# Antibody Fv designs against Sphingomonadales YjbR

The target is the YjbR protein from Sphingomonadales, or possibly one domain of it.

Target sequence: MKDWAAVADYALSLPETEASTSYGQPAIKTRGKMFVSTGHVDGSFHVRSPHDEKAVLIATDPDSFWQTAHYETWPGLLVRYGTHDPERVACVIARAWWDQASARQRKAYGDRP

Starting Fv, numbered sequentially along each chain: VH: QVQLQESGPGLVAPSQSLSITCTVSGFSLTMYAVNWVRQPPGKGLEWLGMINVKGEAYYNSALKSRLSISKDNSKSQVFLKMNSLHTDDTARYYCARVGYLALGYWGQGTTLTVSS VL: DIVLTQSPASLSASVGETVTITCRASGNVLGILAWYQQKQGKSPQLLVYYASNLADGVPSRFSGSGSGTQYSLKINSLQPDDFGSYYCQHLTGRSATFGGGTKLEIK

Co-folded model of the target and the binder:
Amino acid sequence: MKDWAAVADYALSLPETEASTSYGQPAIKTRGKMFVSTGHVDGSFHVRSPHDEKAVLIATDPDSFWQTAHYETWPGLLVRYGTHDPERVACVIARAWWDQASARQRKAYGDRP
Amino acid sequence: QVQLQESGPGLVAPSQSLSITCTVSGFSLTMYAVNWVRQPPGKGLEWLGMINVKGEAYYNSALKSRLSISKDNSKSQVFLKMNSLHTDDTARYYCARVGYLALGYWGQGTTLTVSS
Amino acid sequence: DIVLTQSPASLSASVGETVTITCRASGNVLGILAWYQQKQGKSPQLLVYYASNLADGVPSRFSGSGSGTQYSLKINSLQPDDFGSYYCQHLTGRSATFGGGTKLEIK
Repeated sequence: MKDWAAVADYALSLPETEASTSYGQPAIKTRGKMFVSTGHVDGSFHVRSPHDEKAVLIATDPDSFWQTAHYETWPGLLVRYGTHDPERVACVIARAWWDQASARQRKAYGDRP
Repeated sequence: QVQLQESGPGLVAPSQSLSITCTVSGFSLTMYAVNWVRQPPGKGLEWLGMINVKGEAYYNSALKSRLSISKDNSKSQVFLKMNSLHTDDTARYYCARVGYLALGYWGQGTTLTVSS
Repeated sequence: DIVLTQSPASLSASVGETVTITCRASGNVLGILAWYQQKQGKSPQLLVYYASNLADGVPSRFSGSGSGTQYSLKINSLQPDDFGSYYCQHLTGRSATFGGGTKLEIK
């Protein structure tokens, strides 16, 4: 994904999402819960990711997925813009949405992406 | 290459229904939302509605009672239906794909004339 | 529902002039505002997205700016090809809305 506009475009295509802010940064939320934001690091965006899953993402594609020490205790992941595998990045965003979604939204959506 | 193409009846009598098909290529309807926009002759652009990646449709509130948007992901087609047509519905009808927080990709449009 | 008020509705200008078109939103659109050019008989073409980013292939004499509720499109050094209609637009995951348009005519 080339820039934040591309990230937010995909995130807003997911059910019941809205543009907002989180900690002073552009963010996309579902029912008030943030799952993706610009974050505070130039050239990357922040997405929610469980610790075990982000460890696999970072290990298998460190050119796309990374974290700072600040994120080692949070379920958050940094993703570089312009990666070679935008479909994998889209899946990470969709999982973040699903994890923040209500039981009703999850049931309507189906299996976790 | 991302492409969208509208196909419709061209001429319809008042009180009848409109059906327009948007055939897409170069992207998946499971990944991108599609919007419908119309433009009456000599007038501005009017958003009609959209359908998201999961098939949920949303409509212009002023037209909602007459509109239905659906899609078939396997055929790469999006459908617009409008009931109870009147002459004010004469317009060029476009489908457009979302990209970069905007309607980045447009079809060429198809003209609908509503005339008795 | 967001309403976009675009001004002016029409504008006459000469080749080589600089023009500015404004778009006022009824509420904060968080920079999610696009500009389109439409030439007669053609589909709209994206010029600017996310308030200030130029779409691919758009000349640098076009620029967008603004935040919150106030946005502008500026066209430096008008060329003959720039005459036509211009629209601002805001979208969400569930809706879109257009400004009323600005017709830019050659003087």

All structures and outcomes here are computed predictions, and none has been measured in an experiment.

## 1. Heavy-chain V53I/G99Y

In the starting template, heavy-chain V53 in CDR-H2 rests against target S13, and G99 in CDR-H3 grazes target D9. With both swapped, predicted affinity decreases sharply, and the complex has no reliable placement. A tyrosine ring may not fit where glycine sat, but the paired swaps cannot be judged separately.

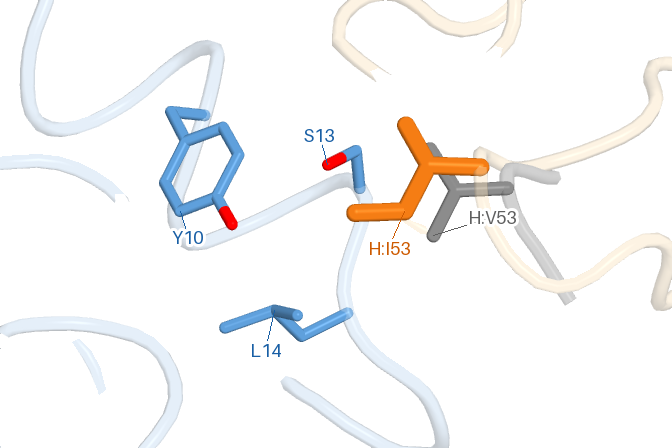
Heavy-chain V53I near target Y10, S13 and L14, with the old side chain gray, the new one orange and target residues blue. Here and below, any dashes link polar atoms that lie close in one sampled model; the text counts only contacts that most of the models share.

## 2. Heavy-chain L101K and light-chain Y49H

Heavy-chain L101 in CDR-H3 lies against A5 and A8 on a target helix. Light-chain Y49, a framework residue, also touches A5 and hydrogen-bonds to target D3. The pair is predicted to impair binding severely, leaving the docking uncertain. Lysine brings a charge to a nonpolar patch and histidine has less reach than tyrosine, so either could be responsible.

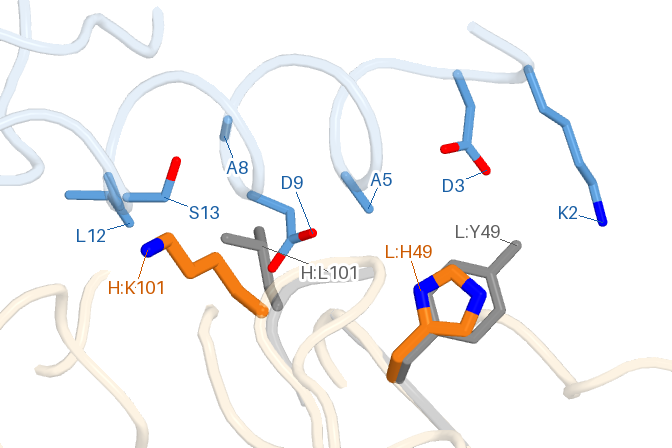
Heavy-chain L101K and light-chain Y49H laid onto the template's pose, near target D3, A5 and A8.

## 3. Heavy-chain V98F

Heavy-chain V98 in CDR-H3 sits against target D9. The predicted effect of phenylalanine is strongly negative, and no dependable complex emerges. The ring probably needs more room than this spot beside the helix offers.

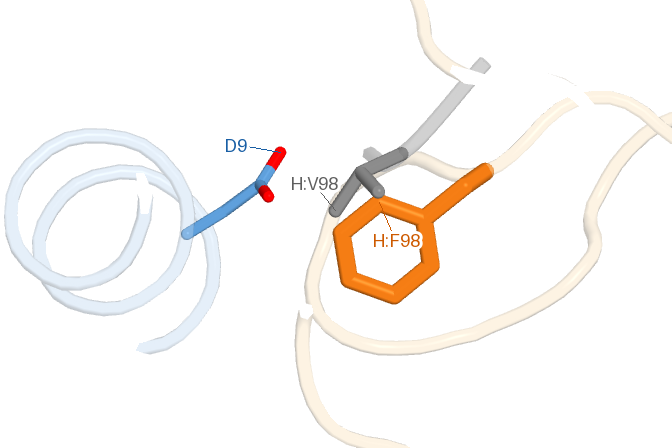
Heavy-chain V98F beside target D9.

## 4. Heavy-chain Y100P and light-chain Y49N

Heavy-chain Y100 in CDR-H3 covers target K2, A5 and A6, close to where light-chain Y49 meets D3 and A5. Replacing both tyrosines is predicted to weaken binding greatly, and the Fv finds no settled position. Proline restricts the loop and removes a backbone NH, while asparagine is much shorter than tyrosine. Either change, or both, could account for the loss.

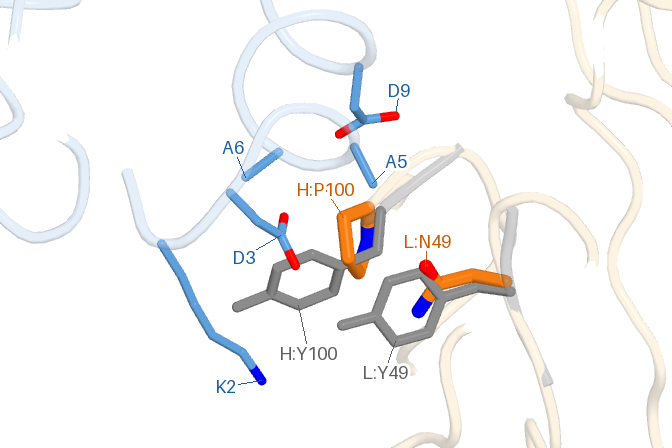
Heavy-chain Y100P and light-chain Y49N near target K2, D3, A5 and A6.

## 5. Heavy-chain V53R

This design changes only heavy-chain V53, the valine against target S13. Predicted affinity decreases. The arginine hydrogen-bonds to S13 and reaches target Y10, and light-chain Y50 gains contact with target A5. However, heavy-chain K54 loses its hydrogen bond to the backbone of target Y109. The long side chain may unsettle CDR-H2 by more than its new contacts repay.

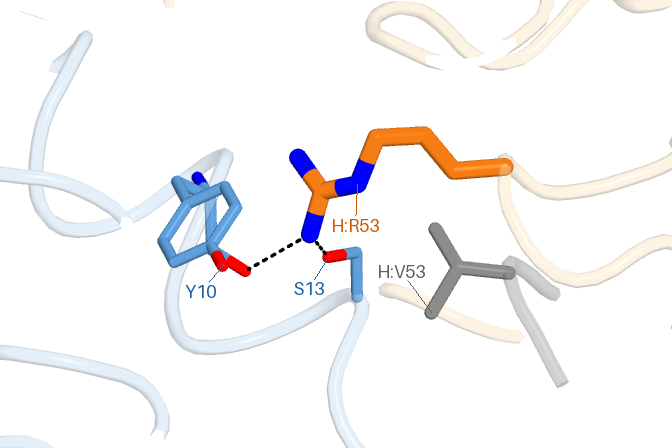
Heavy-chain V53R with target Y10 and S13.

## 6. Heavy-chain Y100Q

Glutamine replaces the heavy-chain tyrosine that lies over target K2, A5 and A6. The swap is predicted to improve binding. Q100 stays against A5 and A6, gives up K2 and forms a hydrogen bond to target D3. Light-chain Y50 also picks up A5, while heavy-chain V53 loses its packing with target S13 and light-chain L30 with target S20.

A slim, flexible side chain with an amide tip plausibly suits this spot, where small alanines adjoin an acidic residue. Y100Q is carried forward in the new template.

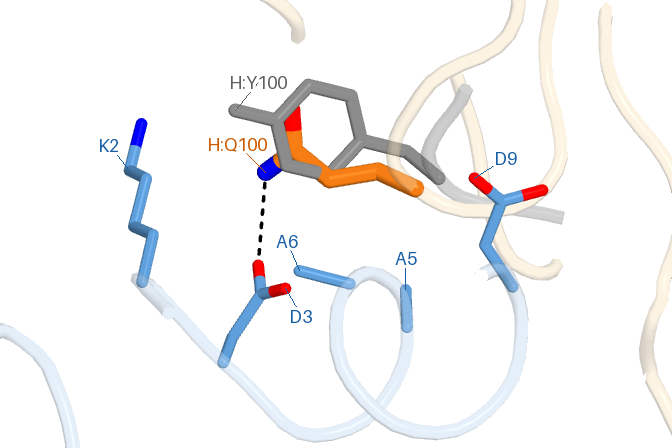
Heavy-chain Y100Q near target K2, D3, A5 and A6.

## 7. Light-chain D56S

Light-chain D56 in CDR-L2 forms a salt bridge with target K2. With serine there, predicted affinity is essentially unchanged. S56 makes no lasting contact with the target, which suggests that the bridge contributes little, as is common for charge pairs exposed to water. The template keeps D56.

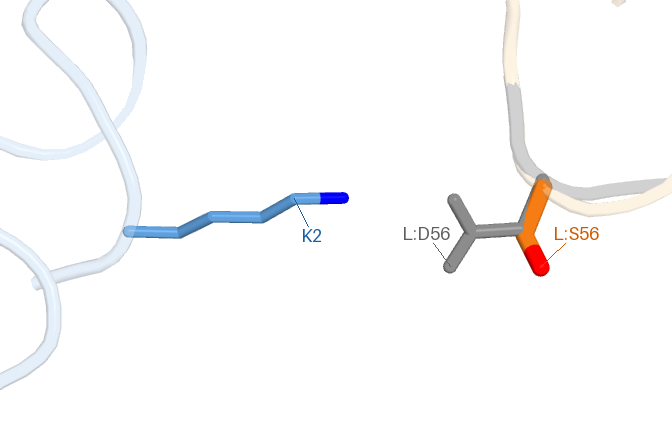
Light-chain D56S beside target K2.

## 8. Heavy-chain Q100A

Alanine replaces heavy-chain Q100, which bonds to target D3 and touches A5 and A6. The predicted effect is negative. A100 still meets both alanines, and its backbone hydrogen-bonds to target D9, but the D3 bond is gone. Heavy-chain N52 and K54 also lose their bonds to the backbones of target S13 and Y109, respectively. Glutamine's advantage over tyrosine therefore seems to involve its reach and polar tip as well as its smaller bulk.

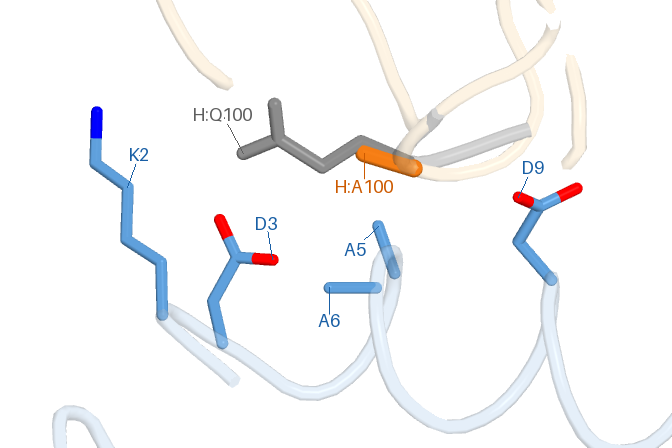
Heavy-chain Q100A near target D3, A5, A6 and D9.

## 9. Light-chain R94L

Light-chain R94 in CDR-L3 hydrogen-bonds to the backbone of T17, in a target loop. Leucine is predicted to weaken binding. It makes no persistent target contact, and the likely cost is the lost bond, which a hydrocarbon side chain cannot supply.

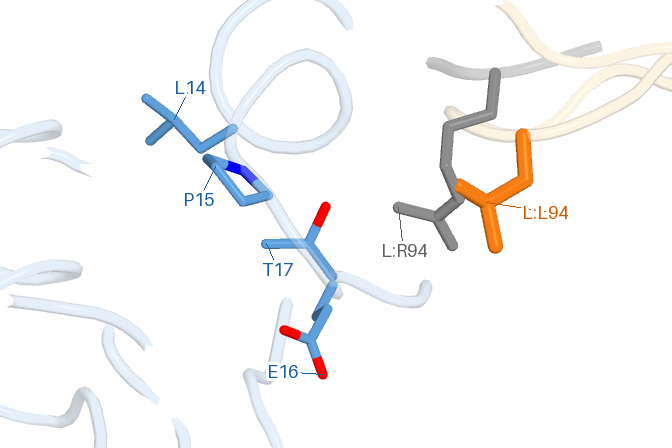
Light-chain R94L beside target L14, P15, E16 and T17.

## 10. Light-chain Y49Q

Light-chain Y49, which bonds to target D3 and leans on A5, is now swapped alone. Predicted affinity decreases steeply, with no trustworthy binding geometry. Glutamine can also donate a hydrogen bond, so polarity alone appears insufficient. The rigid ring may matter for meeting the helix or for supporting the neighboring CDR-H3.

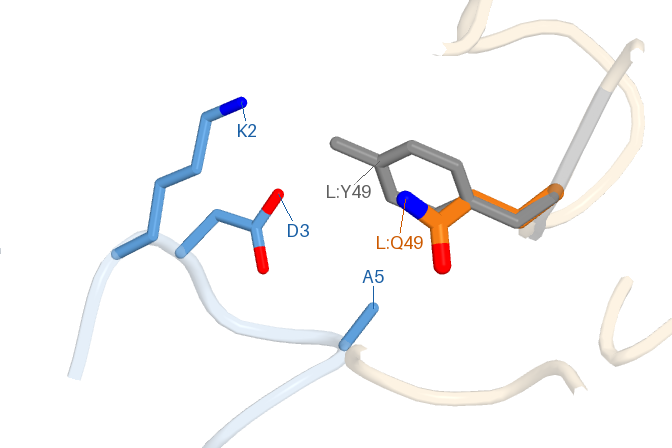
Light-chain Y49Q laid onto the template's pose, near target K2, D3 and A5.

## 11. Heavy-chain L101Y

In the current template, heavy-chain L101 nestles against target A5, A8 and D9. Tyrosine is predicted to impair binding heavily, and the placement of the Fv becomes unreliable. The small alanines let leucine come close to the helix, and a longer, rigid side chain would probably push the partners apart.

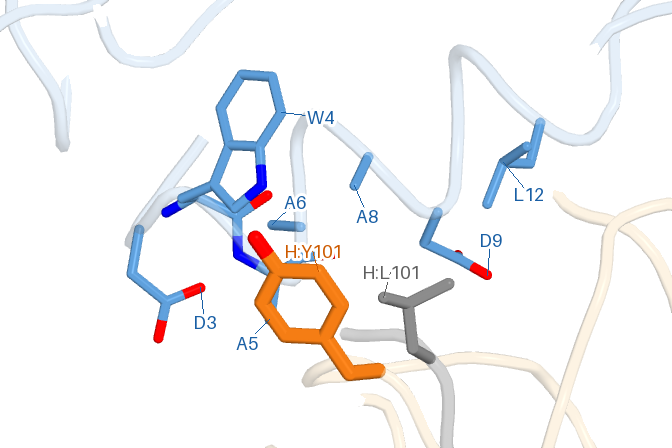
Heavy-chain L101Y laid onto the template's pose, near target A5, A8, D9 and L12.

## 12. Heavy-chain G99K

Heavy-chain G99 only brushes target D9, and this swap puts a lysine near that acid. The predicted effect is strongly negative. No credible complex forms, so there is no evidence of a salt bridge. Position 99 may have no room for a side chain, or CDR-H3 may need a backbone shape that glycine adopts most easily.

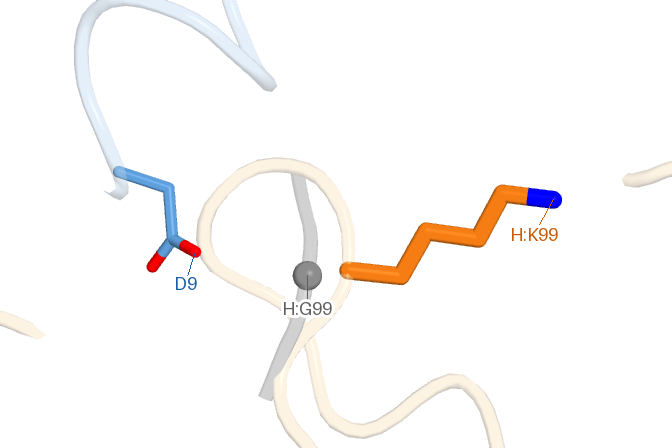
Heavy-chain G99K laid onto the template's pose, beside target D9.

## 13. Light-chain Y49E

Glutamate takes the place of light-chain Y49, next to target D3 and A5. It is predicted to weaken binding greatly, and the docking is again unresolved. Repulsion from D3 could contribute, but neutral glutamine also gives a large predicted loss, so the missing ring is the simpler explanation.

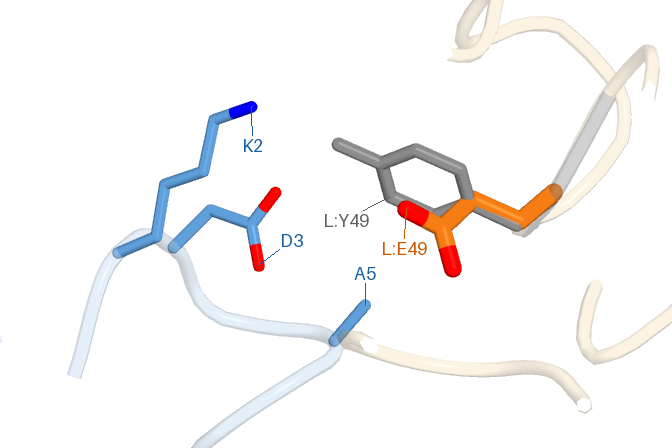
Light-chain Y49E laid onto the template's pose, near target K2, D3 and A5.

## 14. Heavy-chain Q100V

Valine replaces heavy-chain Q100 at its contact with target D3, A5 and A6. Predicted affinity decreases drastically, and no stable arrangement is found. Valine cannot bond to D3, but neither can alanine, whose predicted penalty is milder. Branching next to the backbone may additionally crowd the helix or strain the loop.

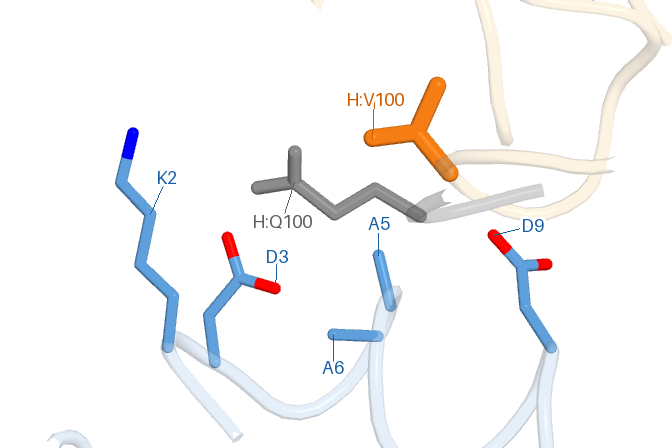
Heavy-chain Q100V near target D3, A5, A6 and D9.

## 15. Heavy-chain K54A and light-chain I32Y

Heavy-chain K54 in CDR-H2 lies against target Y109 and hydrogen-bonds to its backbone. Light-chain I32 in CDR-L1 makes only glancing contact with target L12 and A19. Together, the swaps are predicted to strengthen binding.

Light-chain Y32 lies along A19 and S20 on a target strand and hydrogen-bonds to the S20 backbone. Heavy-chain A54 gives up the lysine's bond but touches target P15 and Y109. The whole Fv also shifts. Heavy-chain M31 leaves target E87 and A90 for Y10, heavy-chain Y32 gains target D9 and Y10, and heavy-chain N52 loses its bond to the target S13 backbone.

The new tyrosine plausibly bridges a gap to the strand, and the alanine may let CDR-H2 settle closer. Neither is tested alone, so the credit belongs to the pair, and both enter the template.

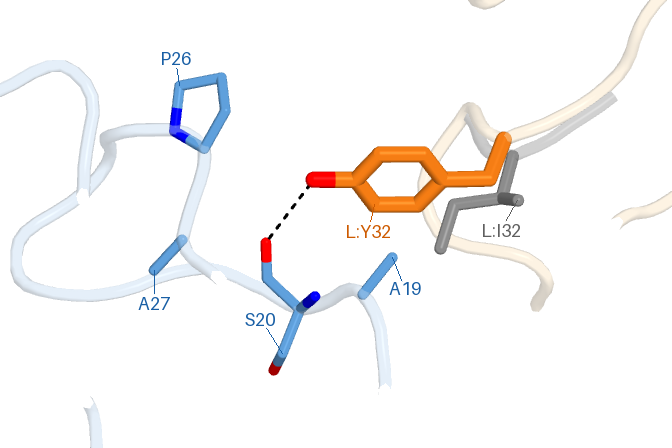
Light-chain I32Y near target A19, S20, P26 and A27, with the previous binder laid onto the new pose.

## 16. Heavy-chain L101W

In the shifted template, heavy-chain L101 touches target A8, and its backbone hydrogen-bonds to target D9. The predicted effect of tryptophan is severely negative, with no convincing complex. As with tyrosine, the space against the helix seems too tight for a large ring, however hydrophobic it is.

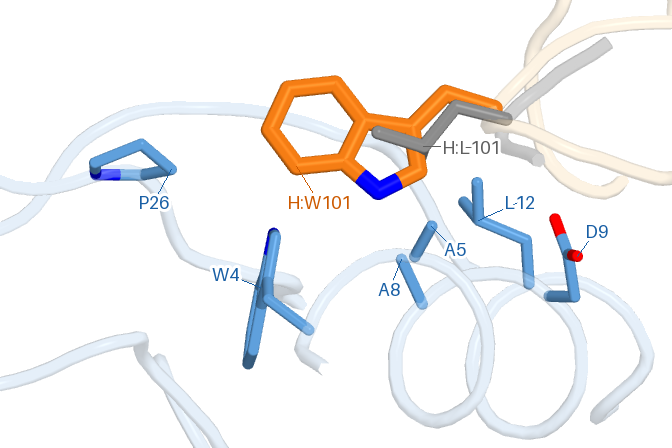
Heavy-chain L101W near target W4, A5, A8, D9 and L12.

## 17. Heavy-chain G99V and light-chain Y49R

Both residues now make only faint contact, heavy-chain G99 with target D9 and light-chain Y49 with target A5. Swapping them is predicted to impair binding severely, and the orientation of the Fv becomes uncertain. Their shares cannot be separated, although the result agrees with the earlier single swaps at each position. A residue with little direct contact may still shape the binding surface.

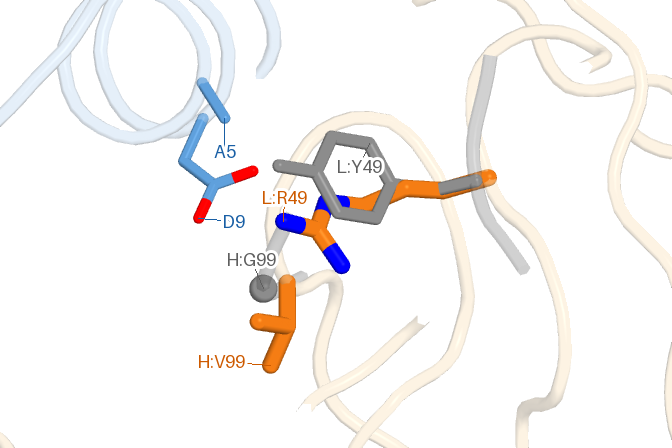
Heavy-chain G99V and light-chain Y49R near target A5 and D9.

## 18. Light-chain V29T

Light-chain V29 in CDR-L1 has no sustained contact with the target. With threonine, of similar shape but carrying a hydroxyl, predicted affinity increases. T29 also stays clear of the target, while its neighbor L30 regains contact with target S20. A small adjustment of the loop is possible, but the contacts do not establish the cause. The swap is kept.

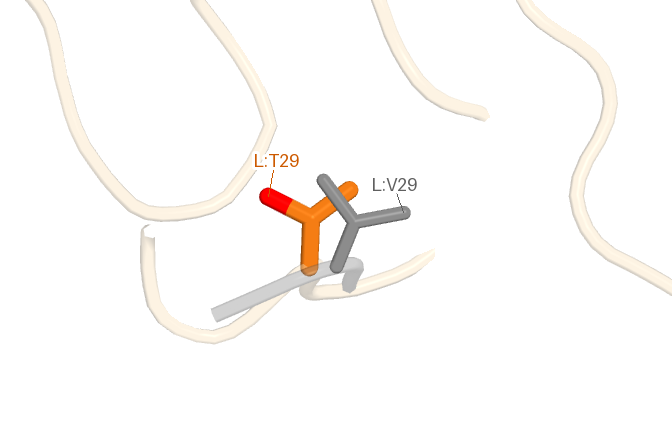
Light-chain V29T, with no target residue close enough to be drawn.

## The final design

Design 18 is the best overall, carrying heavy-chain K54A/Y100Q and light-chain V29T/I32Y. Its interface is modelled with confidence, and its predicted binding is far stronger than that of the starting Fv.

Final sequence: VH: QVQLQESGPGLVAPSQSLSITCTVSGFSLTMYAVNWVRQPPGKGLEWLGMINVAGEAYYNSALKSRLSISKDNSKSQVFLKMNSLHTDDTARYYCARVGQLALGYWGQGTTLTVSS VL: DIVLTQSPASLSASVGETVTITCRASGNTLGYLAWYQQKQGKSPQLLVYYASNLADGVPSRFSGSGSGTQYSLKINSLQPDDFGSYYCQHLTGRSATFGGGTKLEIK

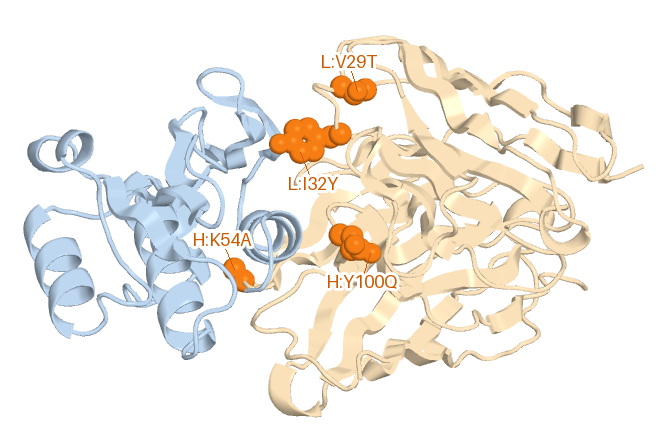
The whole final complex, with the target pale blue, the binder pale orange and the side chains that differ from the start as orange spheres.

## What this target wants from a binder

The predictions favor a close fit along the target helix from A5 to S13, centered on D9. In the final model, heavy-chain V98 packs against D9, the backbones of Q100 and L101 hydrogen-bond to it, and L101 covers target A5 and A8. This stretch of CDR-H3 does best with a compact valine at 98, glycine at 99, glutamine at 100 and leucine at 101. Glutamine is the best residue tried at 100, although its bond to target D3 does not persist in the final model.

Further along the helix, heavy-chain M31 and Y32 meet target Y10, while A33 and V53 bond to S13 through their backbones. Heavy-chain N52 and A54 rest on target P15, and E56 pairs with target R104 while lying close to the like-charged E16. Of these positions, only 53 and 54 are varied. The predictions favor valine at 53, and alanine at 54 when paired with light-chain Y32, whose ring and hydroxyl suit the target strand at A19 and S20.

Elsewhere in the light chain, L30 meets target S20 and Y50 meets target P26. The predictions favor threonine at 29, tyrosine at 49 and arginine at 94, though none is a prominent contact in the final model. The salt bridge from D56 to target K2 appears dispensable.

The predictions argue most strongly against aromatic rings at heavy-chain 98 or 101, valine at heavy-chain 100, and replacing heavy-chain G99 or light-chain Y49.